The target is a DUF952 domain-containing protein from Anaerolinea, and the sequence used here may cover just one domain of it.

Target sequence: MILFHILTASDWERARVEGTYRPESLNHEGFIHFSMRDQLLRVANTLFQGKRDLVVIEVESALLQAPLHLEPPLEGGRELFPHLYGALNLDAVRAVGRLSPEGDGAFVRFPDLHPISTHG

Starting antibody Fv: VH: QVQLVQSGAEVAKPGTSVKLSCKASGYNINIGPMQWVKQRPGQGLEWIGTIKIYYGKTGYAQKFQGKATLTADKSSKTVYMHLSSLASEDSAVYYCARLALPPTSGFDYWGQGTSVTVSS VL: DIVMTQSHLSMSTSLGDPVSITCKASQDVYDFVAWYQQKPGQSPRRLIYSASNRDIGVPDRFTGSGAGTDFTFTISSVQAEDLAVYYCQQLFDGPYTFGGGTKLEIK

In silico complex, binder last:
């Protein structure tokens, strides 16, 4: 299945240089937060409202090396979200695009994603 | 190896309070919130509450709101449960247990239990 | 709160016989159910997680099945050391409620 993750452009650049993505959520929650397509904008508006230096990466779940589980958030609620229990191997990332808010800080448009080269 | 070691048995008078402890070792205590469970003699298991040690965030079953208070000391890797206004129905064995990863898998490690006896 | 109901408080069986213990959730909990064994005088031990997966070191005679609201825990050939109380638990939404327990007695 196709998954999406919101991160800063600087964190994405660092991950590309390092060859892997290990956000702080691994150290404090044990997993990386992902979204399905129909969850992405709600997550952006809940957690990232008004932030301007964001990208979205598109990930193919079949290429993930770490375990993936659909589960409710620890904070509460009954909606299931994809959680990746380990570092993201970058060869699972198929596309990236900028996620930009409107003038009022809201995210209303699904980002335009551009395929990335696995060699570079 | 994961270990949860609980404080010793308590005997207390009605109307007083006790503070139980659960010391964790062998894993990153910032991950996997600590759970507390009550079991009266000859009775089943009752979930009391949870504490996210890294964030300090707690949650309680409605029955234990105002009865139990969970706190944590990150430096000693210890979770505490304070039981207030003790009555005969508070006589029970109290367990700490670790919420597994993924959290939907349940409680994978349990402390040995602490017996609390409320008597005049 | 999600109520987990184990309809039998106790069950008697003979050594070597199969036994099944049921658990019903008051609403859909997907497969987010664990099963615990508590032997006399001991702490609970997780045997089954995610409805059907055996924990590390759990013998093959212990199995779990079900999803949604109806869950079953089965011991295919009861051994003497299986004398215990068995609890189901839902892990879908807090409070993480337990079933009332089913005591297995061996004739």
């Amino acid at each position: 299945m196709i998954l999406f993750h919101i991160l800063t452009a600087s964190d994405w650049e660092r991950a590309r240089v390092e060859g892997t993505y290990r956000p702080e959520s691994l150290n404090h929650e044990g997993f990386i937060h992902f979204s399905m397509r129909d969850q992405l904008l709600r997550v952006a508006n809940t957690l990232f409202q008004g932030k301007r230096d964001l990208v979205v990466i598109e990930v193919e779940s079949a290429l993930l090396q770490a375990p993936l589980h659909l589960e409710p958030p620890l904070e509460g609620g009954r909606e299931l979200f994809p959680h990746l229990y380990g570092a993201l191997n970058l060869d699972a990332v198929r596309a990236v695009g900028r996620l930009s808010p409107e003038g009022d800080g809201a995210f209303v448009r699904f980002p335009d994603l551009h395929p990335i080269s696995t060699h570079g | 190896q994961v270990q949860l070691v609980q404080s010793g048995a308590e005997v207390a008078k009605p109307g007083t309070s006790v503070k139980l402890s659960c010391k964790a070792s062998g894993y990153n205590i910032n991950i996997g919130p600590m759970q507390w469970v009550k079991q009266r003699p000859g009775q089943g298991l009752e979930w009391i509450g949870t504490i996210k040690i890294y964030y300090g965030k707690t949650g309680y079953a409605q029955k234990f709101q105002g009865k139990a208070t969970l706190t944590a000391d990150k430096s000693s890797k210890t979770v505490y449960m304070h039981l207030s206004s003790l009555a005969s129905e508070d006589s029970a064995v109290y367990y700490c247990a670790r919420l597994a990863l993924p959290p939907t898998s349940g409680f994978d490690y349990w402390g040995q239990g602490t017996s609390v006896t409320v008597s005049s | 709160d999600i109520v987990m109901t184990q309809s039998h408080l106790s069950m008697s069986t003979s050594l070597g016989d199969p036994v099944s213990i049921t658990c019903k959730a008051s609403q859909d909990v997907y497969d987010f159910v664990a099963w615990y064994q508590q032997k006399p005088g001991q702490s609970p031990r997780r045997l089954i997680y995610s409805a059907s997966n055996r924990d590390i070191g759990v013998p093959d005679r212990f199995t779990g099945s079900g999803a949604g609201t109806d869950f079953t825990f089965t011991i295919s050939s009861v051994q003497a050391e299986d004398l215990a109380v068995y609890y189901c638990q839902q892990l879908f939404d807090g409070p993480y409620t337990f079933g009332g327990g089913t005591k297995l007695e061996i004739k």

The site on the target comprises a short helix (L26 to E29) with the adjoining G30, a strand (H69 to E71), and the loop residues P72 to R78, L80 and Y85. Antibody residues are marked heavy-chain or light-chain and numbered sequentially along each chain, not by a standard antibody scheme.

All structures and outcomes here are computed, and none has been confirmed by experiment. Each mutant is built on and compared with the reference, the best design up to that point.

## Light-chain position 30

What does light-chain Y30->D do in CDR-L1?

Prediction: Computed binding goes down sharply. The tyrosine rests against the target's L80, whereas the mutant cannot be placed on the target with confidence. A short, charged aspartate is probably a poor substitute for a ring beside a hydrophobic leucine.

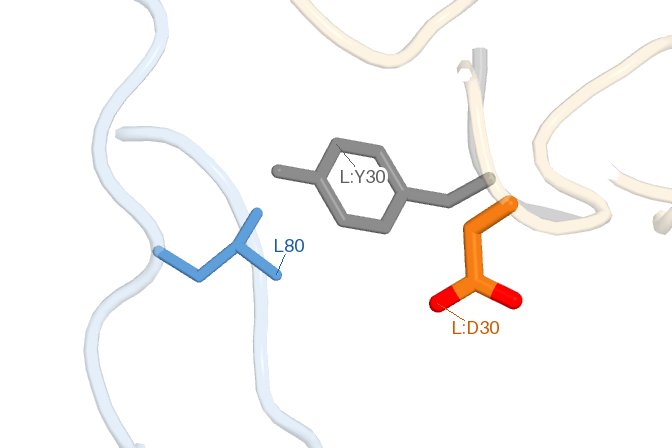
Light-chain Y30->D near target L80, with the old side chain gray, the new one orange and target residues blue. Only one of the repeated predictions is pictured each time, with dashes for its possible hydrogen bonds; the description keeps to bonds found in a majority of the models.

## Heavy-chain position 28

How does heavy-chain N28->T, in CDR-H1, fare?

Prediction: It is far inferior by the score. The asparagine hydrogen-bonds to the backbone of target N27, and with threonine no reliable binding arrangement emerges. Threonine is also polar, but its shorter, branched side chain may not reach the same partner.

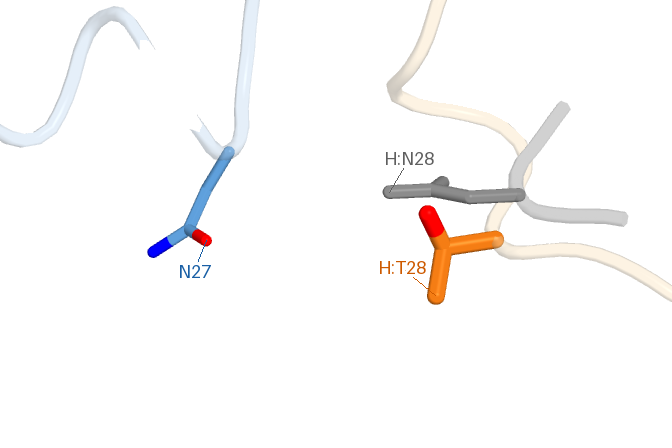
Heavy-chain N28->T near target N27.

## Light-chain position 92

What follows from light-chain F92->D in CDR-L3?

Prediction: The swap is predicted to be very damaging. The phenylalanine lies against target P72 and R78, and without it the modelled complex is uncertain. Aspartate could in principle pair with the arginine, but the ring's broad nonpolar surface seems to matter more.

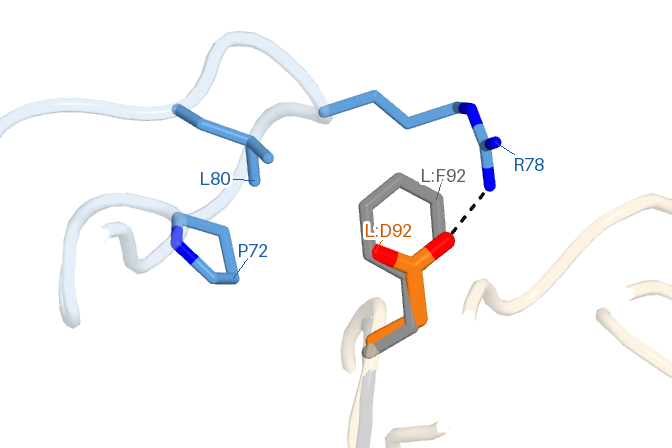
Light-chain F92->D with target P72, R78 and L80.

## Heavy-chain position 102

What happens with heavy-chain P102->Q in CDR-H3?

Prediction: It is predicted to be harmless, but no real gain, so the reference stays. Like proline, glutamine sits against target H69 and Y85, and it adds a hydrogen bond to E71. Heavy-chain T104 also bonds to E71 and heavy-chain K57 forms a salt bridge with target E75, while heavy-chain L101 leaves Y85. The gains and the loss may cancel.

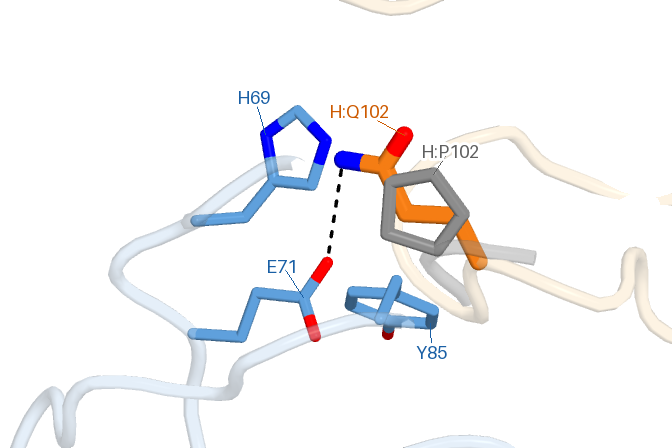
Heavy-chain P102->Q with target H69, E71 and Y85.

## Heavy-chain position 54

What is the effect of heavy-chain Y54->F in CDR-H2?

Prediction: The swap is predicted to be tolerated, with little change, and is not kept. The tyrosine touches target H28 and hydrogen-bonds to it. Phenylalanine lacks the hydroxyl and holds no lasting contact, which suggests that this interaction contributes little.

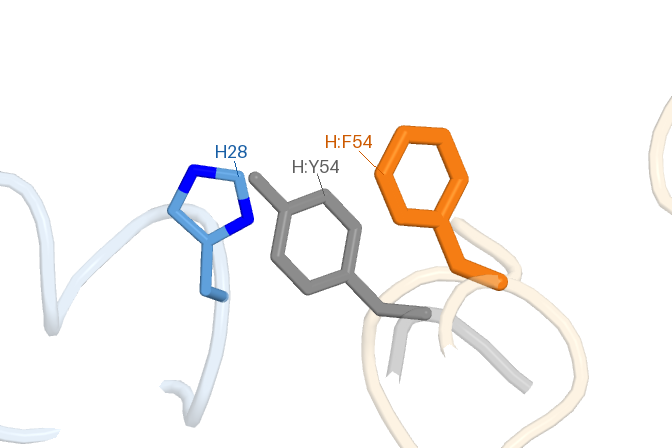
Heavy-chain Y54->F near target H28.

## Light-chain position 94

How does light-chain G94->I, in CDR-L3, compare?

Prediction: Predicted affinity rises, and this mutant becomes the reference. Glycine makes no stable contact, but isoleucine reaches target G76. Next door, light-chain D93 now meets target G77 and hydrogen-bonds to its backbone. These target glycines leave the backbone accessible, and the larger side chain plausibly fills space against it.

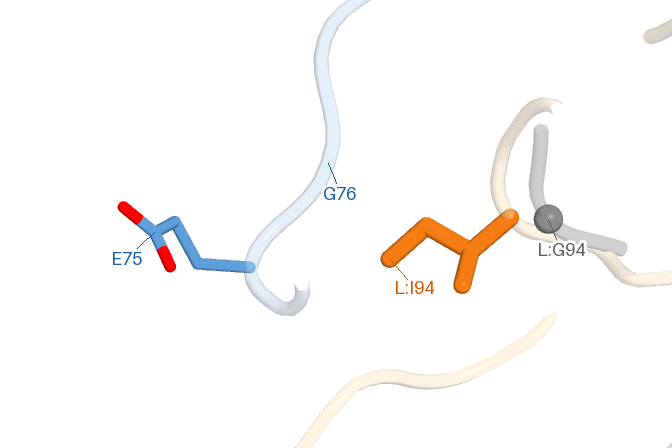
Light-chain G94->I with target E75 and G76.

## Light-chain position 92 again

What does light-chain F92->E do?

Prediction: Predicted affinity falls steeply. Glutamate still touches target R78, but forms no salt bridge with it and loses the ring's contact with P72. Both acids fare badly here, so the position probably needs nonpolar bulk despite the nearby positive charge.

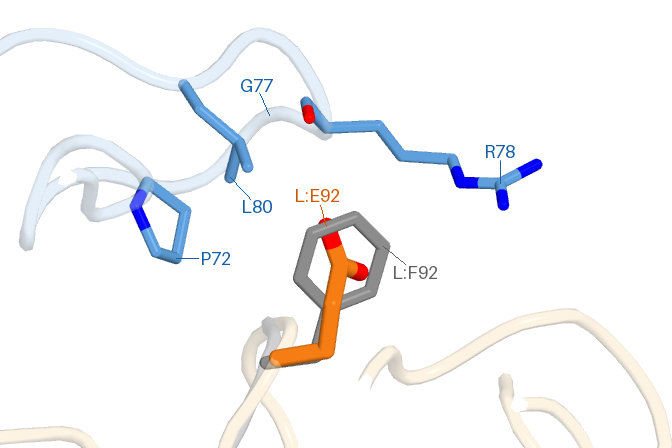
Light-chain F92->E with target P72, G77, R78 and L80.

## Heavy-chain position 101

What comes of heavy-chain L101->D in CDR-H3?

Prediction: It is predicted to be highly harmful. The leucine leans on target Y85, and the aspartate mutant has no dependable placement. Since the P102->Q mutant loses that contact without a net penalty, the cost may come chiefly from putting a charge into a nonpolar spot.

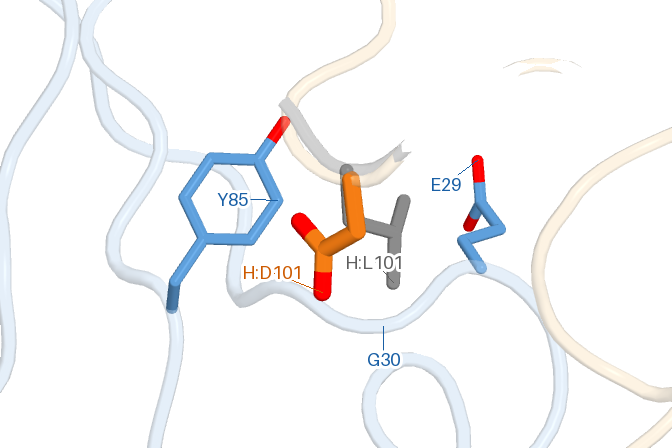
Heavy-chain L101->D, laid onto the earlier design's pose, with target E29, G30 and Y85.

## Heavy-chain position 31

How does heavy-chain I31->D, in CDR-H1, turn out?

Prediction: Computed binding goes down. Isoleucine nestles against target N27, E29 and G30, while aspartate only grazes E29, whose like charge may repel it. The bond from heavy-chain N28 to target N27 disappears, as does the contact of light-chain F32 with target L80. Heavy-chain P103 and light-chain F32 newly touch target E71, apparently without making up the loss.

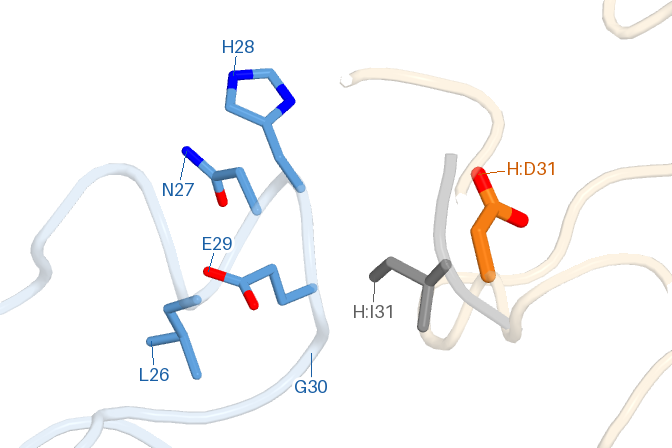
Heavy-chain I31->D beside target L26 to G30.

## A ring at heavy-chain 31

And heavy-chain I31->F?

Prediction: This mutant is inferior by the score. The ring extends isoleucine's contacts to the whole target stretch from L26 to G30, yet heavy-chain N28 again loses its bond to N27. The extra bulk may shift the loop, so wider contact need not mean a better fit.

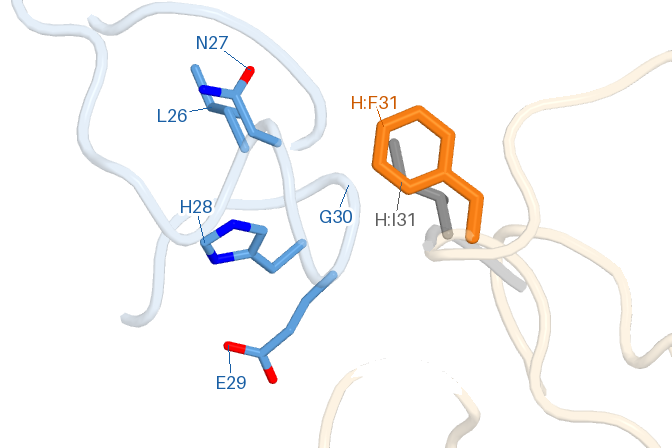
Heavy-chain I31->F beside target L26 to G30.

## An amide at heavy-chain 31

What about heavy-chain I31->N?

Prediction: Predicted affinity falls. Asparagine merely brushes target L26 to G30 in place of isoleucine's close packing. With an acid, a ring and a neutral amide all doing worse, this spot appears to select for both moderate size and nonpolar character.

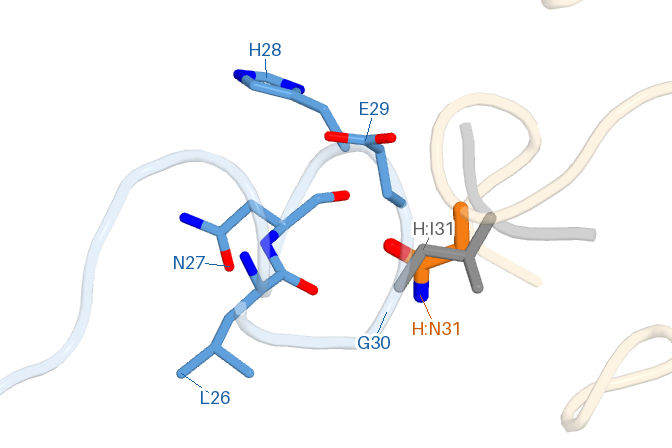
Heavy-chain I31->N beside target L26 to G30.

## Heavy-chain position 99

What does heavy-chain L99->F do in CDR-H3?

Prediction: The swap is predicted to be harmful. Leucine only skims target L74, whereas phenylalanine presses against it. Heavy-chain K57 and P103 also gain contacts, with target E75 and E71 respectively. These additions do not explain the decline.

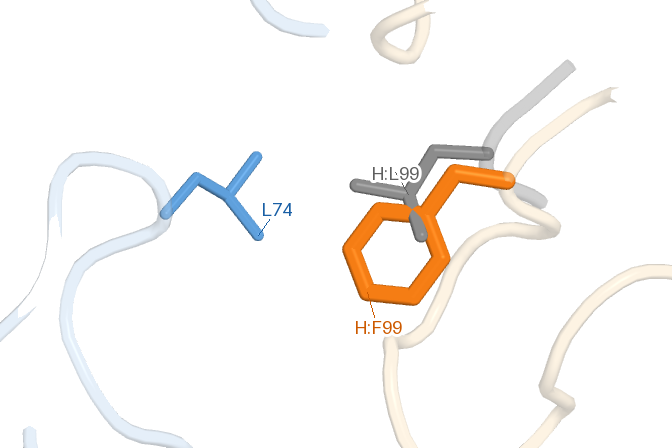
Heavy-chain L99->F near target L74.

## An amide at heavy-chain 99

How does heavy-chain L99->N compare?

Prediction: Computed binding goes down. Asparagine gives up the light touch on target L74. Further away, heavy-chain N28 loses its bond to target N27, and heavy-chain I31 parts from E29 and G30. As both a larger and a more polar residue do worse, leucine may help hold the antibody's loops in shape.

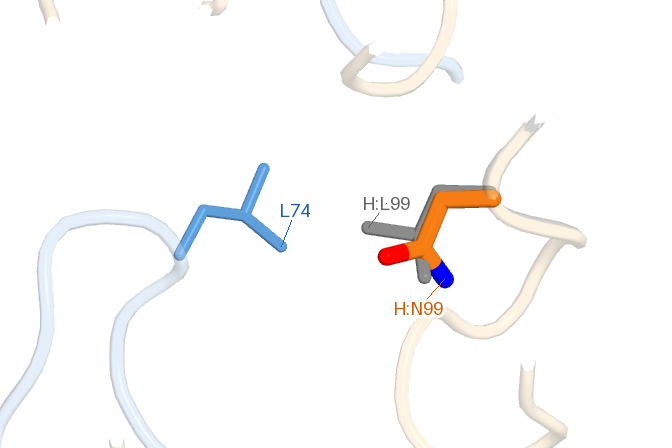
Heavy-chain L99->N near target L74.

## Heavy-chain position 52

What follows from heavy-chain K52->R in CDR-H2?

Prediction: The swap is predicted to be advantageous and joins light-chain I94 in the reference. Lysine lies against target L74. Arginine keeps that contact and adds salt bridges to target E29 and E75. The charge is unchanged, so the longer reach and broad guanidinium group probably let it link the helix and the loop.

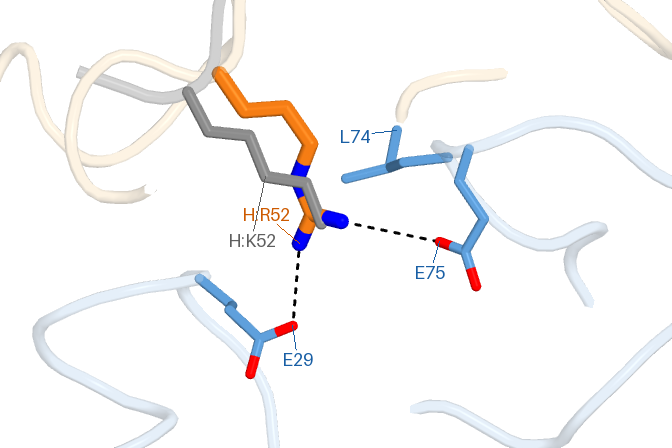
Heavy-chain K52->R with target E29, L74 and E75.

## Heavy-chain position 103

What happens with heavy-chain P103->K in CDR-H3?

Prediction: It is superior by the score and is carried forward. Proline touches target L74, while lysine lies along both P72 and L74 and hydrogen-bonds to the backbone of P73. Its own backbone also bonds to target E71, plausibly through the NH group that proline lacks. Elsewhere, heavy-chain N30, R52 and K57 settle against target H28, E29 and E75 respectively.

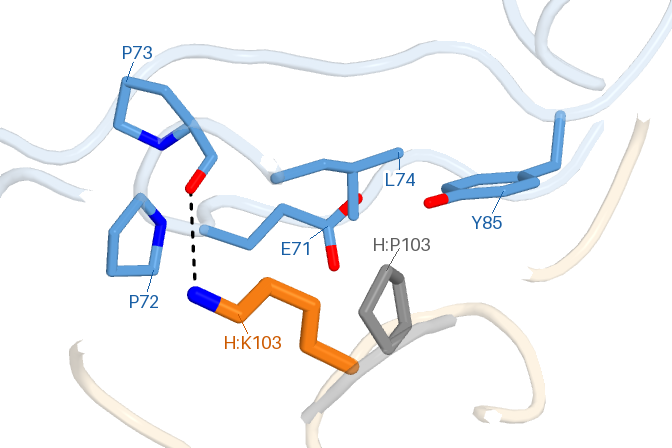
Heavy-chain P103->K with target E71 to L74 and Y85.

## The resulting design

The best design carries light-chain G94->I and heavy-chain K52->R/P103->K. It is far superior to the start by the score, and its interface is predicted with confidence.

Final sequences: VH: QVQLVQSGAEVAKPGTSVKLSCKASGYNINIGPMQWVKQRPGQGLEWIGTIRIYYGKTGYAQKFQGKATLTADKSSKTVYMHLSSLASEDSAVYYCARLALPKTSGFDYWGQGTSVTVSS VL: DIVMTQSHLSMSTSLGDPVSITCKASQDVYDFVAWYQQKPGQSPRRLIYSASNRDIGVPDRFTGSGAGTDFTFTISSVQAEDLAVYYCQQLFDIPYTFGGGTKLEIK

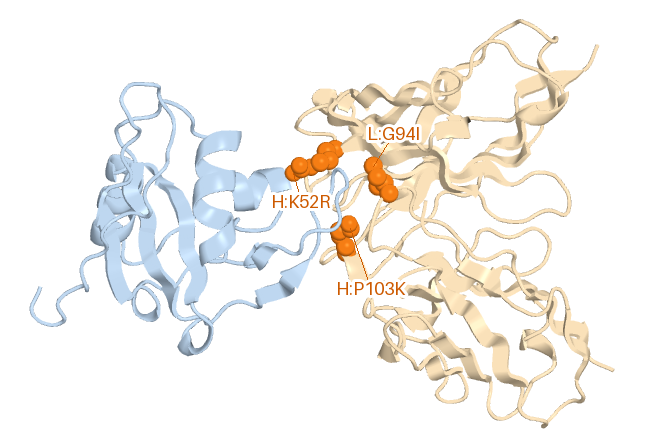
The final complex, with the target pale blue, the antibody pale orange and side chains that differ from the start as orange spheres.

## What this target wants

Along the target's helix, the predictions favor asparagine at heavy-chain 28 to bond with the N27 backbone, and a medium-sized hydrophobe, isoleucine, at heavy-chain 31. Arginine at heavy-chain 52 suits the acidic pair E29 and E75.

Along the strand and loops, they favor aromatic rings at light-chain 30 and 92, facing target L80, P72 and R78, and isoleucine at light-chain 94 against G76. On the heavy chain, they favor leucine at 99 and 101, near target L74 and Y85, and lysine at 103, which combines packing with hydrogen bonds to E71 and P73. Heavy-chain 54 and 102 appear more permissive, though each is tested with only one swap.

The predictions argue against acids in place of nonpolar contacts, even beside target R78, against threonine at heavy-chain 28, and against larger or polar residues at heavy-chain 31 and 99, where even added contact comes with lower predicted affinity.